Biochemist: One leucine on our target, a plasmid stabilization system protein from Verrucomicrobiota, meets several side chains of our 76-residue minibinder.

The target is: MGGYEVFMHLTVLESVPKSGAQRQRIMNFIRSLREKPDTPGDFLDKDTSLRVRQVKIVGDYAITYWVDAPVKAVMVVDVRLADN

The starting binder is: SNDINTLYIPIGDDKDIEKALDIIVDKFVKNGLKKDEELFKRLVRIIRNGFDYPGDDAELLKKLKKKAEKRKKKKQ

Here is the predicted structure of the unmutated complex.
């Protein structure tokens, strides 16, 4: 069975760390969603536009994504510093 | 800016970088966007941040401009 495709918003790419271990952890997590699109985040983000979004904490960053199951795609829509 | 904030690109291994570049260039050529040097520089920064591209900024910028010119000639 084919895996999902993972798409990242271009503006989100600007927010990913430029280098280092945290960048690698973030990108590895995002790429892993190709094989495991149903990976649960650490919490849900509520969006009144009929879309429930997963939020996963990776290092110091929060990654927000949602799954478009009909088209077998994961959409990564935000990467930002987490509030700790 | 010019719909760049609405573009999604596929994330994957190194060969997916070429597909992402082609999608970006095709979108810009289709929308009739002018060759804006500052926009291309922003795209270079975005791509290098999102992919482990081995070249420097100048090399990637040259590649993007070449792809854009090739698409423009095909559209002719």
């Amino acid at each position: 069975m084919g895996g999902y495709e993972v798409f990242m918003h271009l503006t989100v790419l600007e927010s990913v760390p430029k280098s280092g271990a945290q960048r690698q952890r973030i990108m590895n997590f995002i790429r892993s969603l190709r094989e495991k699109p149903d990976t649960p985040g650490d919490f849900l983000d509520k969006d009144t536009s009929l879309r429930v979004r997963q939020v996963k904490i990776v290092g110091d960053y929060a990654i927000t994504y949602w799954v478009d199951a009909p088209v077998k795609a994961v959409m990564v829509v935000d990467v930002r510093l987490a509030d700790n | 800016s010019n719909d760049i904030n609405t573009l999604y690109i596929p994330i994957g291994d190194d060969k997916d970088i070429e597909k992402a570049l082609d999608i970006i260039v095709d979108k810009f050529v289709k929308n009739g966007l002018k060759k804006d040097e500052e926009l291309f520089k922003r795209l270079v920064r975005i791509i290098r941040n999102g992919f482990d591209y081995p070249g420097d900024d100048a090399e990637l910028l040259k590649k993007l401009k070449k792809k854009a010119e090739k698409r423009k000639k095909k559209k002719q």

How do they fit?

Structural biologist: All structures and binding outcomes here are computed, and none has been measured. That leucine is L10, contacted by binder I4, L7, I9 and I46. The binder's first strand and flanking loops pair with the target backbone at V6, M8 and L10, while its second helix meets target L13, E14 and R23. Each step builds on the best design so far, the reference.

Biochemist: If we make I46K+F51E, do we lose affinity?

Structural biologist: Yes, predicted affinity falls. In the binder's second helix, I46 rests against target L10, L13 and E14, while F51 has no steady partner. The variant cannot be placed reliably, but charge probably suits this leucine patch poorly.

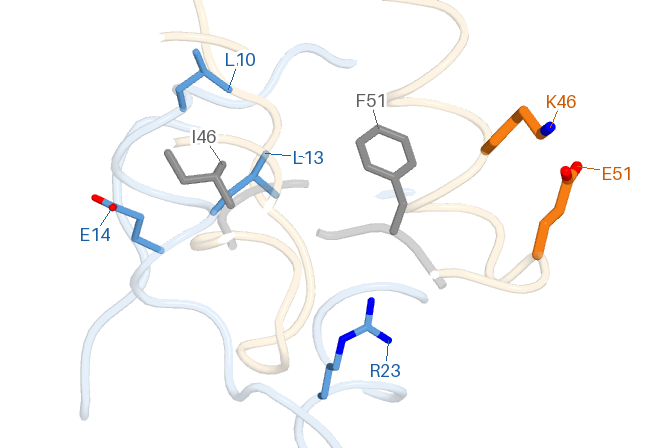
I46K+F51E overlaid on the reference pose by target L10, L13, E14 and R23, with old side chains gray, new ones orange and target residues blue. Throughout, dashed lines are the polar contacts of just the one model drawn; the description keeps to bonds found in a majority of the models.

Biochemist: Is P10F+R42L a stronger binder than the reference, or a weaker one?

Structural biologist: A weaker one, as modelled, with an uncertain pose. The substitutions remove a strand proline lying against target F7 and a helix arginine forming a salt bridge with target E14. Either could matter.

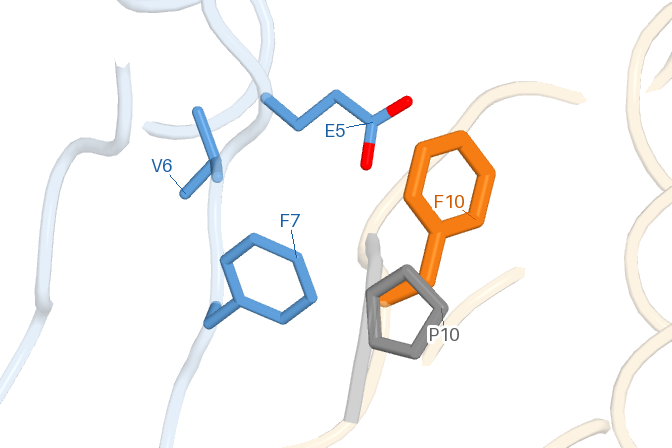
P10F beside target E5, V6 and F7.

Biochemist: Does I9V+N49E make it a weaker binder?

Structural biologist: It is predicted to be stronger, in fact, and becomes the reference. The smaller V9 keeps its backbone hydrogen bond to target M8 and its packing against L10, but leaves L13. Binder E49 retains the backbone bond to target R23 and adds a salt bridge to K18, plausibly helping, though neither substitution is isolated.

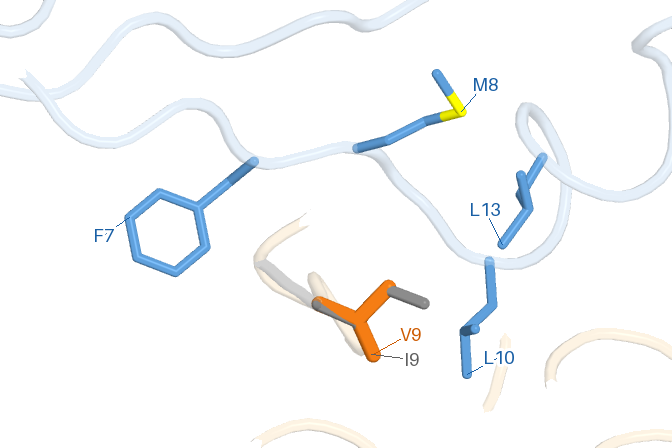
I9V beside target M8, L10 and L13.

Biochemist: Classify Y8F+E49K as affinity-enhancing, affinity-reducing or neutral.

Structural biologist: Strongly affinity-reducing in the prediction, with no dependable pose. Phenylalanine lacks the hydroxyl that probably links binder Y8 to target H9, and lysine would put positive charge near target K18, replacing attraction with repulsion.

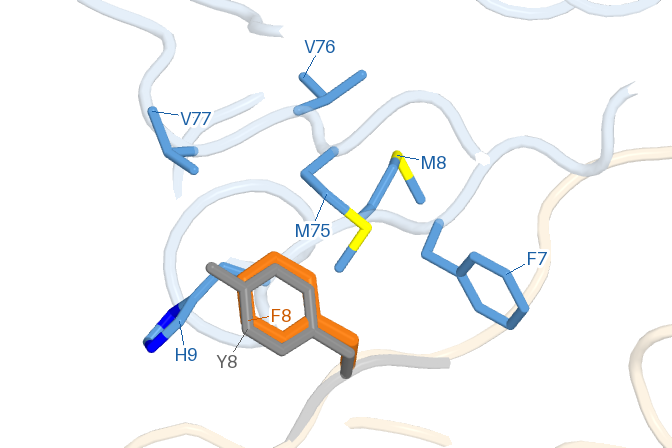
Y8F beside target F7, H9, M75 and V77.

Biochemist: Does L7I+Y8M make binding less effective?

Structural biologist: No, more effective by prediction, and both carry forward. Loop residue I7 holds target L10 as leucine does. Binder M8 still covers target F7, M8, H9 and M75, but gives up V77 and the H9 hydrogen bond. The contacts don't explain the gain.

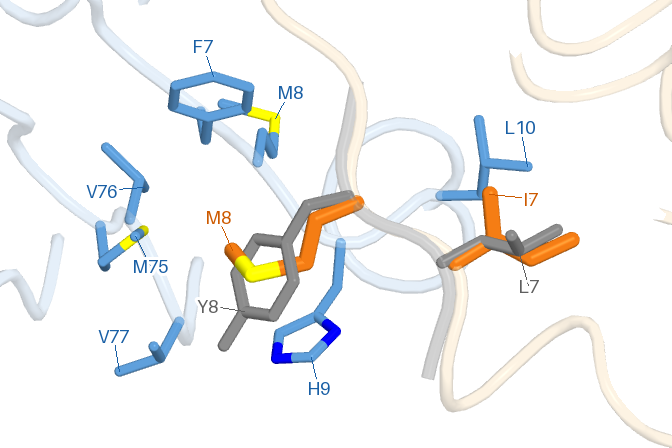
L7I+Y8M beside target F7, H9, L10 and M75.

Biochemist: Is M8L+I46L a gain or a loss?

Structural biologist: Seemingly a large loss in computed affinity. Binder L8 keeps target F7 and H9 but loses M8 and M75, whereas L46 retains its partners. Leucine's shorter reach may be responsible, though binder I11 also loses a backbone bond to target R31.

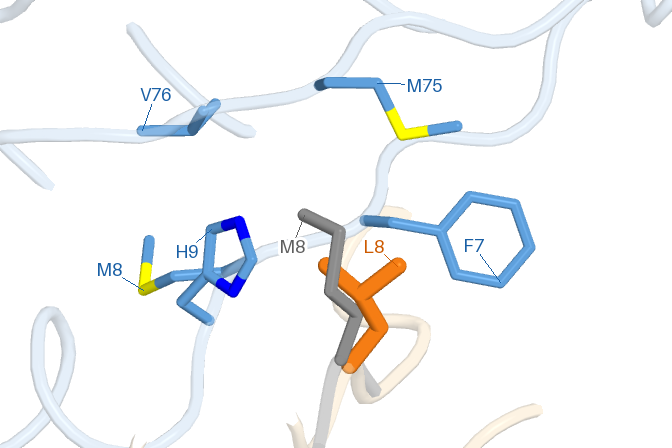
M8L beside target F7, M8, H9 and M75.

Biochemist: If we make K19R+F51Y, do we lose affinity?

Structural biologist: No, we gain predicted affinity, and this becomes the reference. R19, in the binder's first helix, preserves the salt bridge to target E5. Where F51 only grazes target R23 and R31, Y51 settles against L13. That hydrophobic contact may help, although binder D13 loses its salt bridge to target R34.

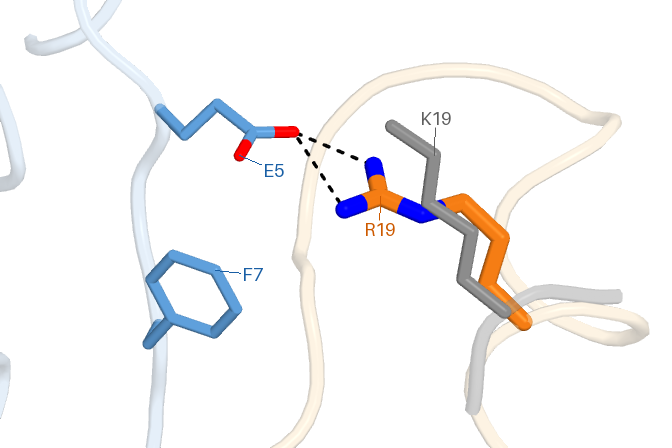
K19R beside target E5 and F7.

Biochemist: Which describes D26E+K27A, stronger or weaker?

Structural biologist: Neither; it is modelled to bind about equally, so the reference stays. These first-helix positions make no lasting target contact before or after.

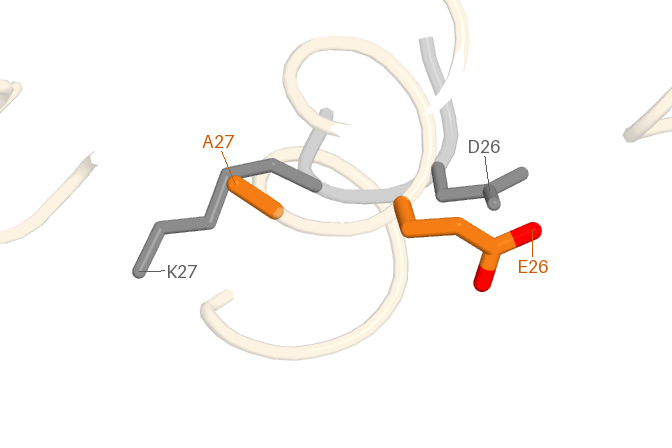
D26E+K27A, with no target residue near enough to draw.

Biochemist: Might V9Y+D13Q weaken binding?

Structural biologist: Yes, predicted binding is far weaker, and the pose is unresolved. Binder V9 lies against target L10, where tyrosine may be too bulky for the paired strands. Loop residue D13 only brushes target R34, making it the lesser suspect.

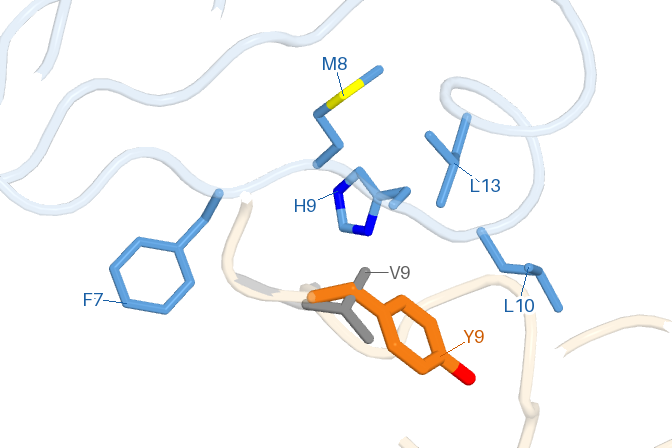
V9Y beside target M8, L10 and L13.

Biochemist: How would you classify D13R+I17D?

Structural biologist: Affinity-reducing, as computed. Binder R13 gains a salt bridge to target E5 but approaches the like-charged R34, and binder I11 loses target L13 and I30. Position 17 has no steady target contact either way, so aspartate might instead disturb the binder's first helix.

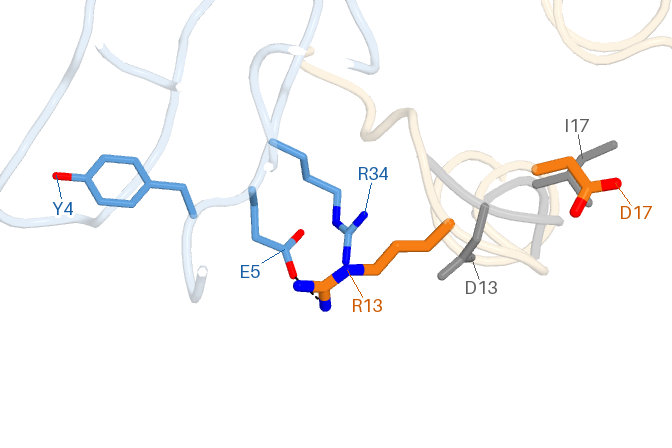
D13R+I17D beside target Y4, E5 and R34.

Biochemist: Does I7F+I46Q render the binder less effective?

Structural biologist: Yes, far less effective in the model. Binder F7 keeps the backbone bond to target L10 but no longer packs against it. Q46 contacts target L10, L13 and E14, bringing a polar amide to a largely greasy patch. Binder E49 also loses target K18. Any of these could contribute.

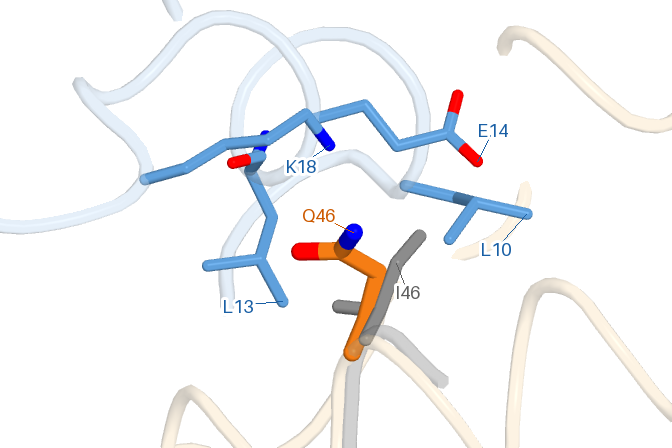
I46Q by target L10, L13, E14 and K18, with the old binder overlaid on the new pose.

Biochemist: In your view, is V9D+D52P a gain or a loss?

Structural biologist: A large predicted loss, without a trustworthy pose. Aspartate would put charge against target L10, and proline removes the binder loop's salt bridge to target R23.

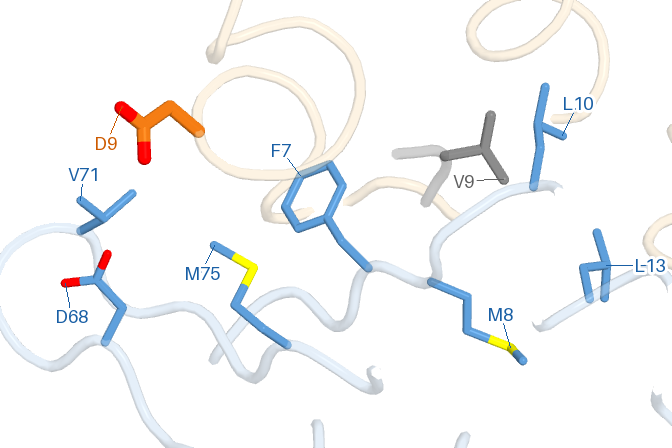
V9D overlaid on the reference pose near target M8, L10 and L13.

Biochemist: Do we lose affinity with D13R+E38P?

Structural biologist: No, predicted affinity is roughly kept, and the reference stands. Binder R13 leans on target R34 despite their like charges, while second-helix position 38 stays out of contact. This hints that I17D causes the earlier loss with D13R.

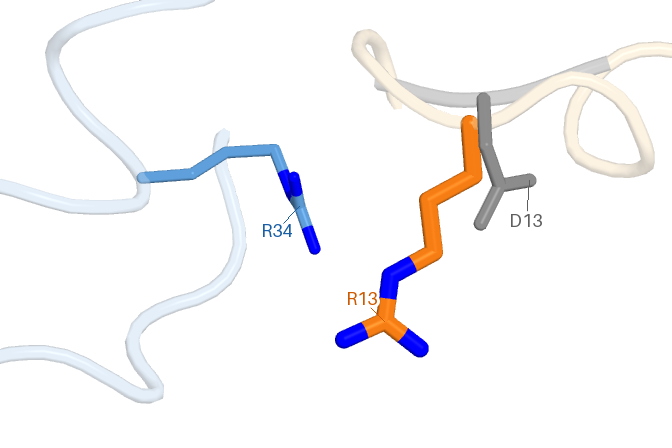
D13R beside target R34.

Biochemist: Is M8Y+G50Y stronger or weaker than the reference?

Structural biologist: Much weaker, by prediction. Binder Y8 regains target V77 and the H9 hydrogen bond. In the second helix, Y50 trades glycine's backbone bond to target R23 for packing against L13 and M27. Binder I11 loses both of those, and Y51 loses L13, suggesting that the new ring displaces its neighbours.

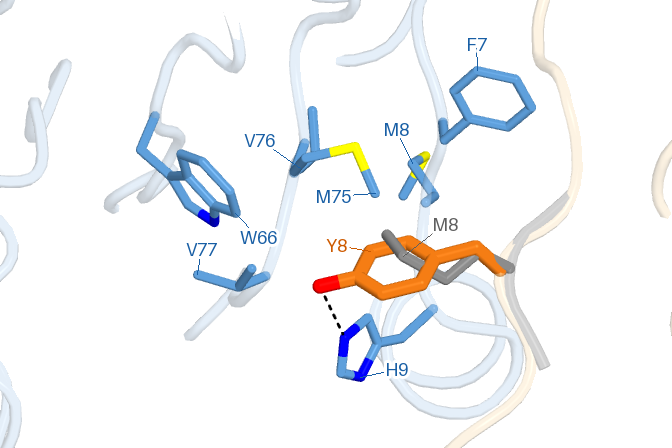
M8Y beside target F7, H9, M75 and V77.

Biochemist: Would V9Q+D52S make a weaker binder?

Structural biologist: Yes, a far weaker one is predicted, with no reliable placement. Glutamine would bring polarity against target L10, and serine cannot replace aspartate's charge beside target R23.

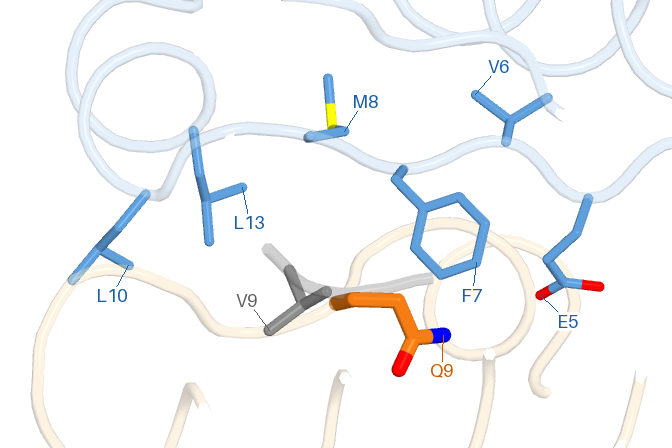
V9Q beside target M8, L10 and L13.

Biochemist: Is M8W+E49Q enhancing, reducing or neutral?

Structural biologist: It reduces computed affinity. Binder W8 keeps methionine's partners and adds target V77. Q49 still touches target K18 and bonds to R23, but loses the salt bridge. The missing charge or tryptophan's bulk could be responsible.

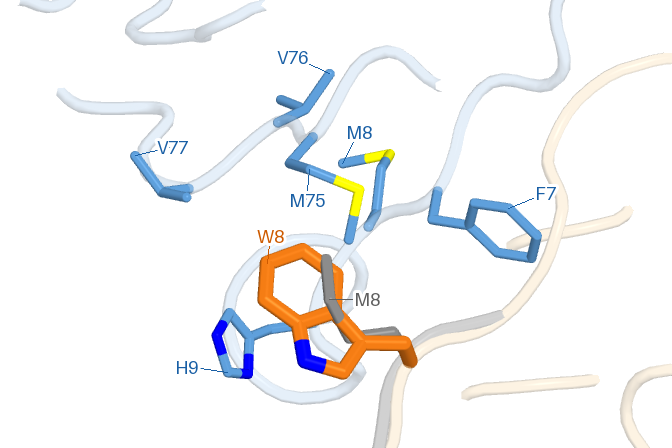
M8W beside target F7, H9, M75 and V77.

Biochemist: Which design is best overall?

Structural biologist: The one carrying L7I+Y8M+I9V+K19R+N49E+F51Y, predicted to bind far better than the start, with a confidently modelled interface.

Its sequence is: SNDINTIMVPIGDDKDIERALDIIVDKFVKNGLKKDEELFKRLVRIIREGYDYPGDDAELLKKLKKKAEKRKKKKQ

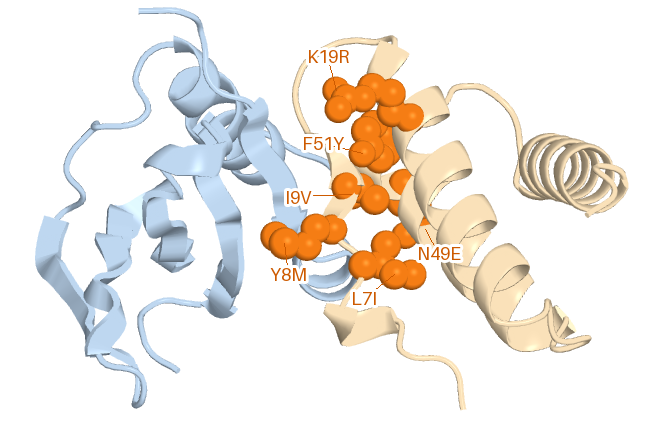
The final complex, with the target pale blue, the binder pale orange and substituted side chains as orange spheres.

Biochemist: What does this target want from a binder?

Structural biologist: The predictions favor backbone pairing from binder positions 7, 9 and 11 to target L10, M8 and V6, supported by well-fitting hydrophobic side chains. That means isoleucine at 7 and compact valine at 9 against target L10, flexible methionine at 8 reaching M75, proline at 10 against F7, and isoleucine at 11 against L13, M27 and I30. Binder I46 and Y51 also cover target L13, while G50 leaves room.

Around this core, they favor complementary charges: binder R19, R42, E49 and D52 opposite target E5, E14, K18 and R23, respectively. Because the substitutions come in pairs, individual preferences remain inferences. The predictions argue against bulky or polar residues at 9, aromatic rings at 7 or 50, leucine at 8, polar residues at 46, and giving up those charge pairs.